# An antibody Fv against a Cnu family protein

## The starting design

The starting design is an antibody Fv set against the helices and C-terminal tail of a Cnu family protein from Enterobacteriaceae.

Target sequence: MTALDYLMKFRKISSSESLEKLFDHLNYTLTDNNELMNMYRAADHRRAELVSGGRLFDLGCVPKSVWRYVL

Starting design: VH: QVQLQQSGPELVKPGVSVKISCKASGYSFTFLHIYWVKQRPGQGLEWIGWINLRADDTKYNEKFKGKATLTADTSSSTASMQLSSLTSEDSAVYFCARSVFRYFQYWGQGTSVTVSS VL: DIVLTQSPASLAVSLGQRATISCRASESLLYQGYNVLNWYQQKPGQPPKLLIYRASTLKSGIPARFSGSGSRTDFTLTINPVEADDVATYYCQQLKNLPFTFGSGTKLEIK

Folding the sequences together gives this model.
């Protein structure tokens, strides 16, 4: 799966609590490094969207100032 | 998986500075905050600060302002902490850590700093 | 600063018994509908290891005999049954407000 594919899965989730449960599960179960890297990129992107009140950004287009709120 | 590898132990005299490194692998270093934590022997954990190059954001616990300086180099995926004007109170194990989201999932192995007169 | 008060400071339990560790926060840790309180295990010479996040969510790969409960200011880590591998110091942590803070720790021993 690509980073965009993972992001579309994560976009079905509207709460950070549910997002982090899915991330934790995938991080534990995935073994392929390329899958993990794609999943990590998408999860970080979705975290940024959720701390922005659910505003959507194109992949790789999260404003720099938003990242300070992804603690 | 993400891994954080810290530099080796330091034995130094009072008044000098030391620089501790934390090299990240397995994930892009620039994506999230790198945190630093102090643990004195037989004592608890203290948060020192963070650096996040993606956001151009560095924050310090007020207790460590002037003591610790946090930097990072994206080309080497290495975060560093410099401790200045060392005293015996600075003798501790120092950890780097990476949050996932408001919890520290990944920790370096720790770097022991011993300040002896 | 948010103060986290752990009790007891040390605890000795027999194998197979229940261990209960308390963490009380000086102000509510509720943030956007969840509690930003984490539990870590630390063995000598090792970094802390995450057990529980968001007060009650078990980290994947951690044994189900670990559980977290509580809300707002009062939180509990429960280990049931206690096994030999659980000899360690346990810390609570808050990541709600700066400065981020840890509890003073609870040392668990087997008697």
């Amino acid at each position: 799966m690509t980073a965009l594919d993972y992001l579309m899965k994560f976009r079905k989730i509207s709460s950070s609590e549910s997002l982090e449960k899915l991330f934790d599960h995938l991080n534990y179960t995935l073994t392929d490094n390329n899958e993990l890297m794609n999943m990590y990129r998408a999860a970080d992107h979705r975290r940024a969207e959720l701390v922005s009140g659910g505003r959507l950004f194109d992949l790789g287009c999260v404003p720099k100032s938003v990242w300070r709120y992804v603690l | 998986q993400v891994q954080l590898q810290q530099s080796g132990p330091e034995l130094v005299k009072p008044g000098v500075s030391v620089k501790i490194s934390c090299k990240a692998s397995g994930y892009s270093f620039t994506f999230l905050h790198i945190y630093w934590v102090k643990q004195r022997p037989g004592q608890g954990l203290e948060w020192i600060g963070w650096i996040n190059l993606r956001a151009d954001d560095t924050k310090y616990n007020e207790k460590f302002k002037g003591k610790a300086t946090l930097t990072a180099d994206t080309s080497s995926s290495t975060a560093s902490m410099q401790l200045s004007s060392l005293t015996s109170e600075d003798s501790a194990v120092y950890f780097c850590a990476r949050s996932v989201f408001r919890y520290f999932q990944y920790w370096g192995q720790g770097t022991s700093v011993t300040v002896s007169s | 600063d948010i103060v986290l008060t752990q009790s007891p400071a040390s605890l000795a339990v027999s194998l197979g018994q229940r261990a209960t560790i308390s963490c009380r926060a000086s102000e509510s840790l509720l943030y956007q509908g969840y509690n930003v309180l984490n539990w870590y295990q630390q063995k000598p010479g090792q970094p802390p290891k995450l057990l529980i996040y968001r007060a009650s969510t078990l980290k994947s790969g951690i044994p189900a005999r670990f559980s977290g409960s509580g809300s707002r200011t009062d939180f509990t880590l429960t280990i049931n049954p206690v096994e030999a591998d659980d000899v360690a110091t346990y810390y609570c942590q808050q990541l709600k407000n700066l400065p981020f803070t840890f509890g003073s720790g609870t040392k668990l021993e087997i008697k």

Numbering runs sequentially along each chain, without antibody insertion codes. All structures and binding effects here are computed; nothing has been measured.

The heavy-chain loops gather around target Trp67, Val70 and the terminal Leu71, and reach across to Tyr40 and Asp44. The light chain lies along the target helix carrying Ser16, Asp24 and Tyr28. Each variant is compared with its parent, the best design so far.

## Heavy-chain Ala55 to Glu and Phe101 to Ile

Ala55, in CDR-H2, rests against target Trp67 and Arg68. Phe101, in CDR-H3, touches target Ser16, Glu20, Arg47, Val51 and Val70. The variant is a poorer predicted binder and is dropped. Glu55 meets target Lys64 instead, while Ile101 keeps only Glu20 and Arg47. A branched side chain may cover this site less well than a ring, though either change could be responsible.

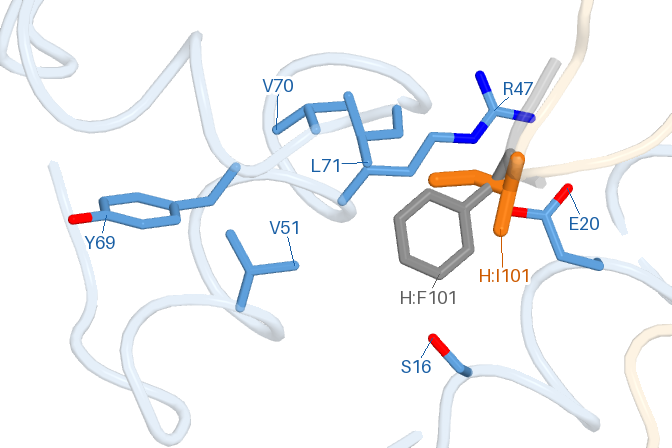
Heavy-chain Phe101 to Ile, with the old side chain gray, the new one orange and target residues, including Glu20, Arg47 and Val70, blue. In every panel, a dashed line is a polar contact in that particular model; the description keeps to bonds found in a majority of the models.

## Heavy-chain His33 to Tyr and light-chain Leu95 to Ile

His33, in CDR-H1, hydrogen-bonds to the target's Val70 backbone and touches Leu71; Leu95, in CDR-L3, has no lasting contact. Together the changes are predicted to destabilize the complex. Tyr33 keeps the hydrogen bond, but the pose moves, and it and heavy-chain Trp50 lose target Leu71, as does the backbone bond from heavy-chain Arg102. The larger ring may crowd the tail.

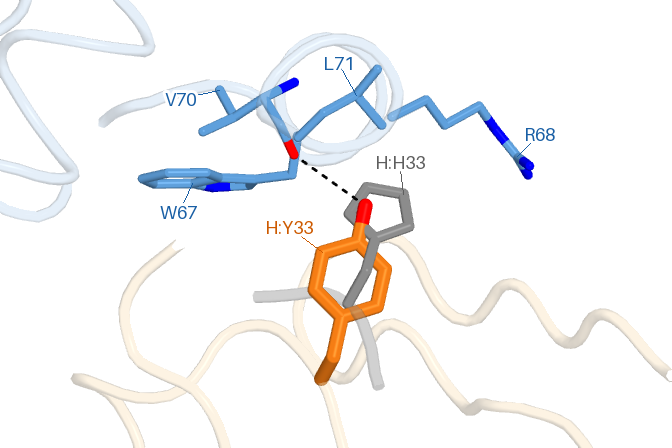
Heavy-chain His33 to Tyr near target Val70 and Leu71.

## Light-chain Tyr34 to Phe

Tyr34, in CDR-L1, grazes target Ser16. Removing its hydroxyl leaves predicted binding about the same, and the parent stays. Phe34 settles against target Glu20 in a shifted pose, and light-chain Arg54 replaces Lys59 as the salt-bridge partner of target Asp24. The hydroxyl appears dispensable.

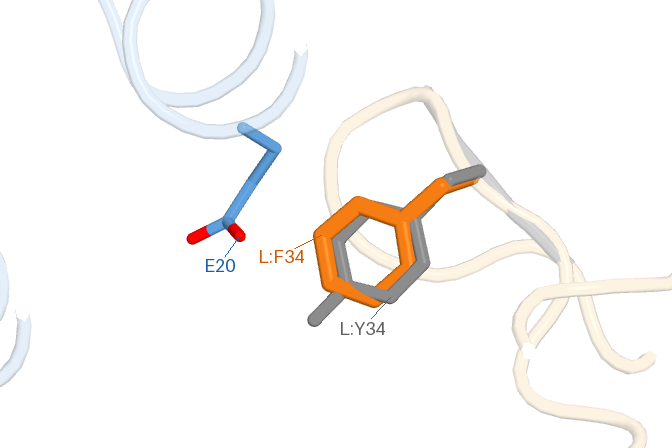
Light-chain Tyr34 to Phe beside target Glu20, with the parent overlaid on the new pose.

## Heavy-chain Asp57 to Gln and Val100 to Tyr

Asp57, in CDR-H2, lies against target Arg68, and Val100, in CDR-H3, against target Phe23. This variant is a far poorer predicted binder. It has no reliable pose, so contacts cannot explain the result; lost charge and added bulk are both possible causes.

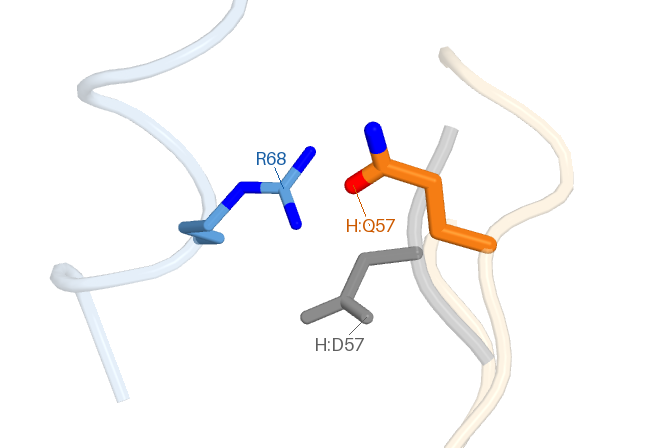
Heavy-chain Asp57 to Gln near target Arg68, overlaid on the parent's pose.

## Light-chain Leu98 to Asp

Leu98, in CDR-L3, makes no consistent contact with the target. Predicted stability is essentially unchanged, and the parent is retained. Asp98 also stays clear of the target, which probably explains why a charge is tolerated.

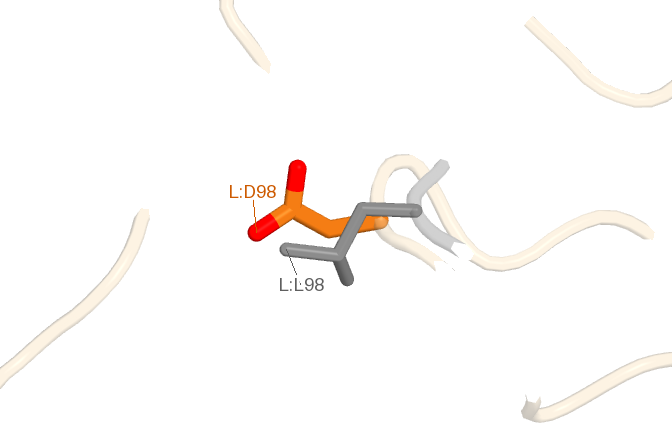
Light-chain Leu98 to Asp, with no target residue close enough to show.

## Heavy-chain Phe31 to Gly and Arg102 to Gly, light-chain Ser60 to His

Phe31, in CDR-H1, brushes target Asp44 and Trp67. Arg102, in CDR-H3, lies against target Leu71 and shares a backbone hydrogen bond with it. Ser60, in CDR-L2, bonds to target Asp24 and touches Tyr28. The combination is predicted to destabilize the complex greatly. Gly102 hardly reaches Leu71, and His60 adds target His25 but loses the side-chain bond to Asp24. The glycines may also loosen their loops.

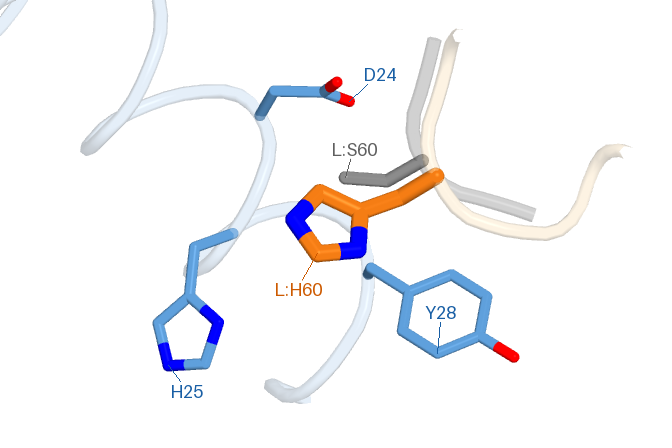
Light-chain Ser60 to His beside target Asp24, His25 and Tyr28.

## Light-chain Lys59 to Gln

Lys59, in CDR-L2, forms a salt bridge with target Asp24. With Gln, the Fv is a poorer predicted binder. Gln59 holds no steady contact, and the pose shifts, although light-chain Arg54 picks up target Glu20 and Asp24. The Tyr34 variant lost the same bridge harmlessly, so the Lys probably contributes more than that pairing.

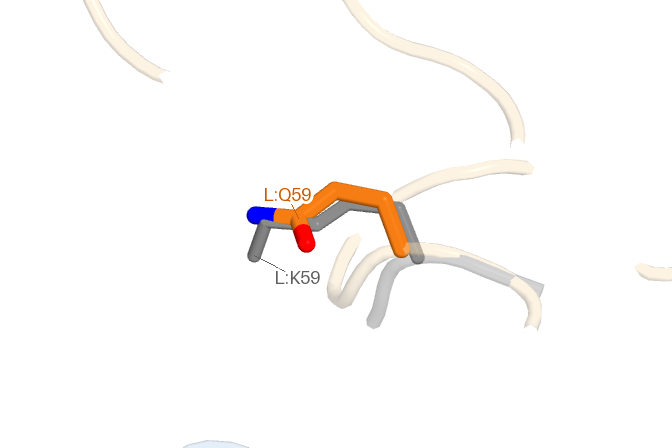
Light-chain Lys59 to Gln, with the parent overlaid on the new pose and no target residue in range.

## Heavy-chain Phe31 to Leu and Arg102 to Tyr

Phe31 only skims target Asp44 and Trp67, while Arg102 holds target Leu71. A much poorer predicted binder results. Leu31 finds no stable partner, and Tyr102 touches Leu71 without the backbone bond. That bond uses no side-chain atoms, so Arg may help by positioning the loop.

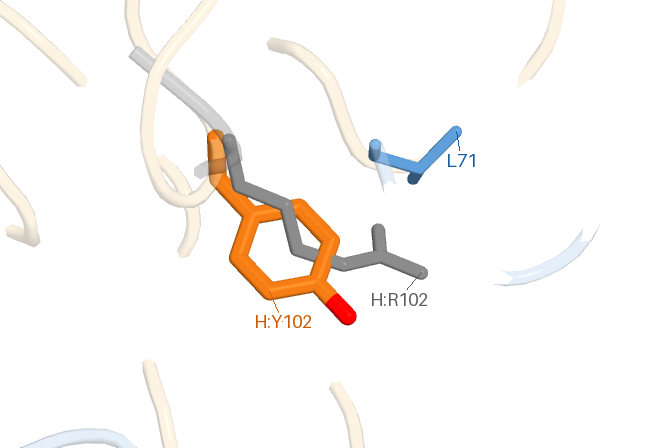
Heavy-chain Arg102 to Tyr beside target Leu71.

## Heavy-chain Phe101 to Tyr and light-chain Leu58 to Tyr

Phe101 spans the target site around Glu20, Arg47 and Val70; Leu58, in CDR-L2, grazes target Asp24. The pair is predicted to stabilize the complex, and this variant becomes the parent. In a shifted pose, Tyr101 keeps those three partners, releases Ser16 and Val51, and adds Leu71. Tyr58 brushes target Tyr28, and heavy-chain Tyr103 bonds to target Asn27. A polar-tipped ring plausibly suits the mixed charged and hydrophobic site at 101, but neither change is tested alone.

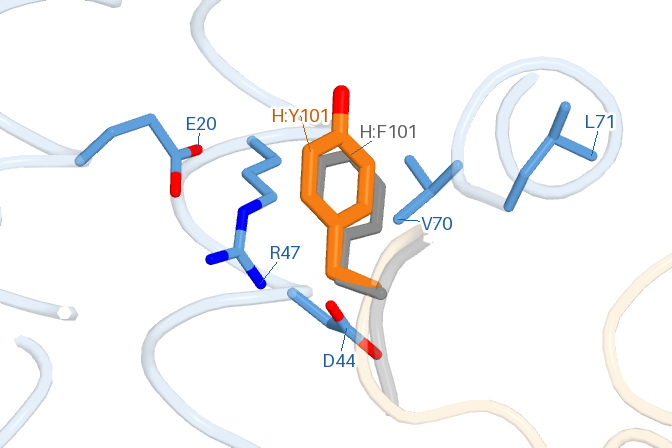
Heavy-chain Phe101 to Tyr among target Glu20, Arg47, Val70 and Leu71, with the parent overlaid on the new pose.

## Heavy-chain Phe31 to Trp and Arg102 to Phe, light-chain Phe100 to Leu

Heavy-chain Phe31 now touches target Arg41. Arg102 still holds target Leu71, which light-chain Phe100, in CDR-L3, just reaches. These changes are predicted to destabilize the complex severely. Trp31 adds target Tyr40, but Phe102 lacks the backbone bond, and light-chain Leu100 and heavy-chain His33 and Trp50 lose Leu71. A looser hold on the tail is the likely cost.

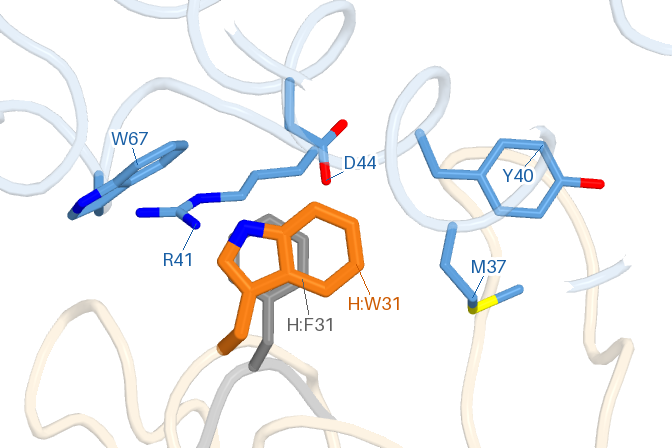
Heavy-chain Phe31 to Trp near target Tyr40 and Arg41.

## Heavy-chain Phe31 to Gly, light-chain Arg54 to Lys and Lys59 to Ala

Phe31 contacts target Arg41. In CDR-L2, Arg54 bridges target Glu20 and Asp24 despite nearby Arg47, and Lys59 now rests on target Asn27. The variant is a far poorer predicted binder. Lys54 pairs only with Asp24, Gly31 loses contact, and Ala59 merely brushes target Tyr28. Arginine's broad charged group may be better able to span both acids.

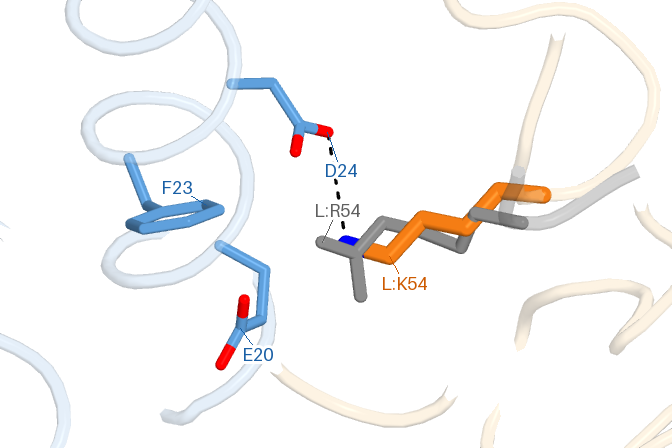
Light-chain Arg54 to Lys near target Glu20 and Asp24.

## Heavy-chain Tyr35 to Phe and Asp56 to Trp, light-chain Arg54 to Glu

Tyr35, in CDR-H1, and Asp56, in CDR-H2, lightly touch target Leu71 and Lys64, respectively; light-chain Arg54 pairs with target Glu20 and Asp24. Strong destabilization of the complex is predicted, and no dependable pose emerges. Repulsion between Glu54 and those acids is plausible, but there are no contacts to confirm it.

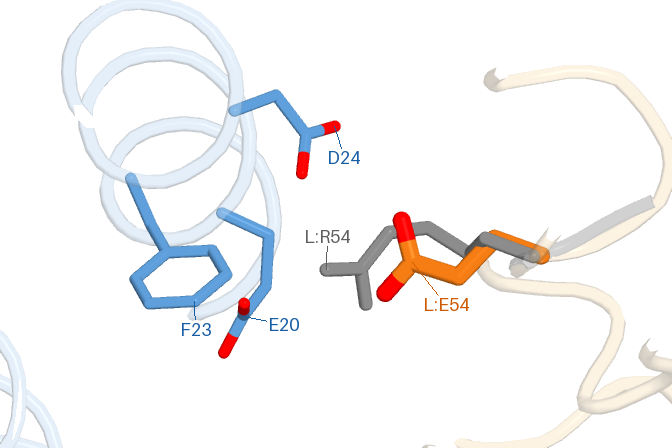
Light-chain Arg54 to Glu near target Glu20 and Asp24, overlaid on the parent's pose.

## Heavy-chain Gly26 to Lys and light-chain Lys59 to Arg

Gly26, in CDR-H1, skims target Asn33 and Met37, and Lys59 lies against target Asn27. The result is a poorer predicted binder. Arg59 gains hydrogen bonds to Asn27, but Lys26 makes no lasting contact and heavy-chain Phe31 leaves target Arg41. Disturbing CDR-H1 may outweigh the new bonds.

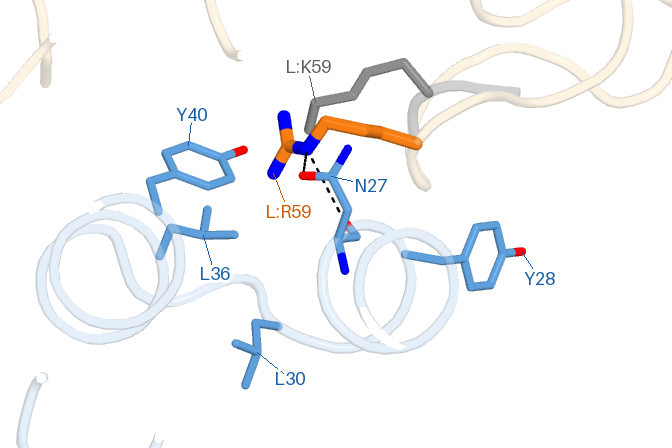
Light-chain Lys59 to Arg near target Asn27, Tyr28 and Tyr40.

## Light-chain Leu95 to Met

Leu95 has no steady contact with the target. Met is predicted to stabilize the complex and is carried forward. It just reaches target Leu71, and heavy-chain Ser99 regains a hydrogen bond to that residue's backbone. Unlike Leu or the earlier Ile, Met is unbranched, and its flexible reach may help seat the tail.

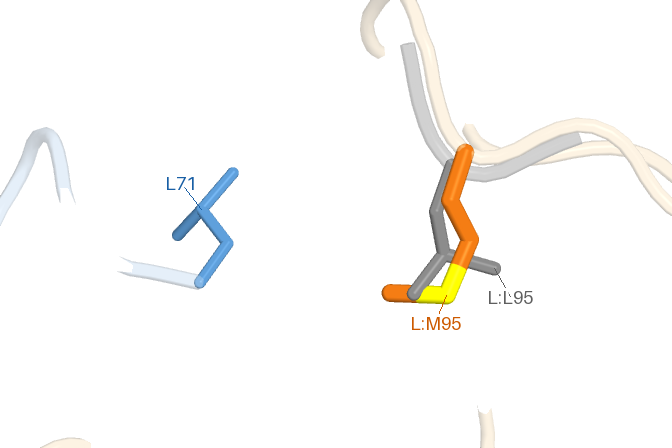
Light-chain Leu95 to Met near target Leu71.

## Heavy-chain Phe31 to Leu, Ile34 to Ala and Tyr35 to Asn

Within CDR-H1, Phe31 touches target Arg41, Ile34 has no regular partner, and Tyr35 now bonds to the target's Leu71 backbone. This better predicted binder becomes the parent. Leu31 spreads over target Met37, Tyr40 and Arg41, while Ala34 and Asn35 make no steady contact. Heavy-chain His33 and Asn52 bond to the target backbone at Val70 and Trp67, respectively, though Ser99 loses its bond. The smaller residues may let the loop resettle. Leu31 also appeared in a much poorer predicted binder, so context seems to matter.

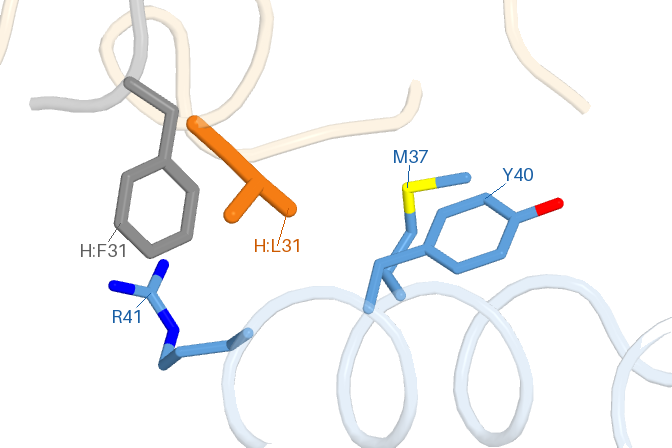
Heavy-chain Phe31 to Leu against target Met37, Tyr40 and Arg41.

## Heavy-chain Arg54 to Ile and Tyr103 to Asp, light-chain Tyr53 to Gly

Heavy-chain Arg54, in CDR-H2, salt-bridges target Asp44 and lies against Trp67. Tyr103, in CDR-H3, bonds to target Asn27. Framework Tyr53 touches target Phe23 and bonds to Asp24 and Asn27. The set is predicted to destabilize the complex greatly. Ile54 keeps only Trp67, while Asp103 and Gly53 disengage. Losing polar anchors on both chains probably explains the drop.

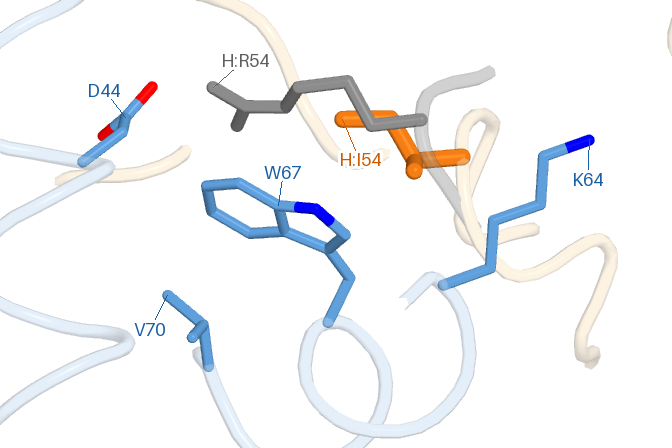
Heavy-chain Arg54 to Ile near target Asp44 and Trp67.

## Heavy-chain Ser28 to Asp, His33 to Arg and Asn52 to Leu

In CDR-H1, Ser28 bonds to target Arg41 and His33 to the target's Val70 backbone; Asn52, in CDR-H2, bonds to the target's Trp67 backbone. The variant is a much poorer predicted binder. Arg33 bonds to both backbone sites, but Asp28 loses Arg41 despite its opposite charge, and Leu52 has no side-chain donor. These positions may need compact, precisely placed polar groups.

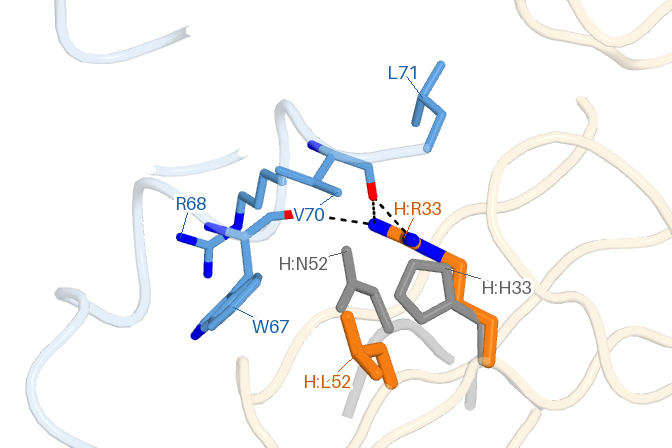
Heavy-chain His33 to Arg and Asn52 to Leu near target Trp67 and Val70.

## Heavy-chain Arg54 to Lys and Tyr103 to Gln, light-chain Arg54 to Leu

Heavy-chain Arg54 pairs with target Asp44, Tyr103 with target Asn27, and light-chain Arg54 with target Glu20 and Asp24. The complex is predicted to be far less stable, and the parent stands. The pose shifts, Lys54 keeps only target Trp67, and Gln103 and Leu54 lose contact. Positive charge alone apparently does not secure the Asp44 bridge.

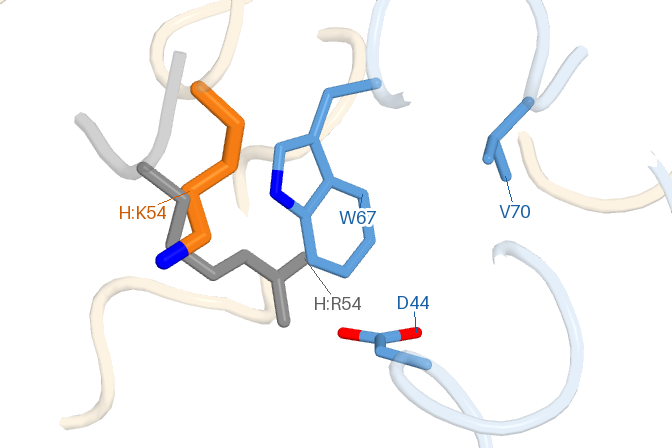
Heavy-chain Arg54 to Lys near target Asp44 and Trp67.

## The resulting design

The best design carries heavy-chain Phe31 to Leu, Ile34 to Ala, Tyr35 to Asn and Phe101 to Tyr, with light-chain Leu58 to Tyr and Leu95 to Met. It is a far better predicted binder than the start, with a confidently modelled interface.

Final design: VH: QVQLQQSGPELVKPGVSVKISCKASGYSFTLLHANWVKQRPGQGLEWIGWINLRADDTKYNEKFKGKATLTADTSSSTASMQLSSLTSEDSAVYFCARSVYRYFQYWGQGTSVTVSS VL: DIVLTQSPASLAVSLGQRATISCRASESLLYQGYNVLNWYQQKPGQPPKLLIYRASTYKSGIPARFSGSGSRTDFTLTINPVEADDVATYYCQQMKNLPFTFGSGTKLEIK

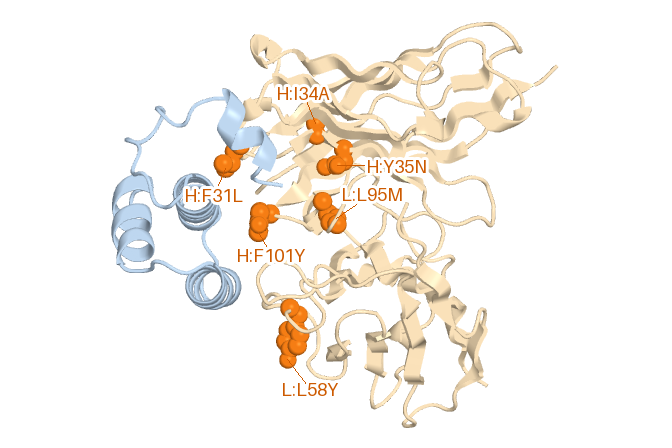
The final complex, with the target pale blue, the binder pale orange and changed side chains as orange spheres.

## What this target wants

The predictions favor a close fit around the target's tail. Heavy-chain His33 and Asn52 supply compact backbone-binding groups, while Trp50, Tyr101 and Arg102 surround target Leu71. Light-chain Met95 adds flexible reach and is the only improvement isolated as a single change.

They also favor Arg at position 54 of both chains, facing target Asp44 from the heavy chain and Glu20 and Asp24 from the light. Light-chain Tyr53 and Lys59 and heavy-chain Tyr103 provide long hydrogen-bonding side chains around target Asn27. Heavy-chain Leu31, alongside small residues at 34 and 35, covers target Met37, Tyr40 and Arg41.

The predictions argue against replacing heavy-chain Arg102 or either Arg54, enlarging heavy-chain His33, or swapping light-chain Lys59 for Gln. Apart from the last, these warnings come from combined changes, so individual blame remains uncertain.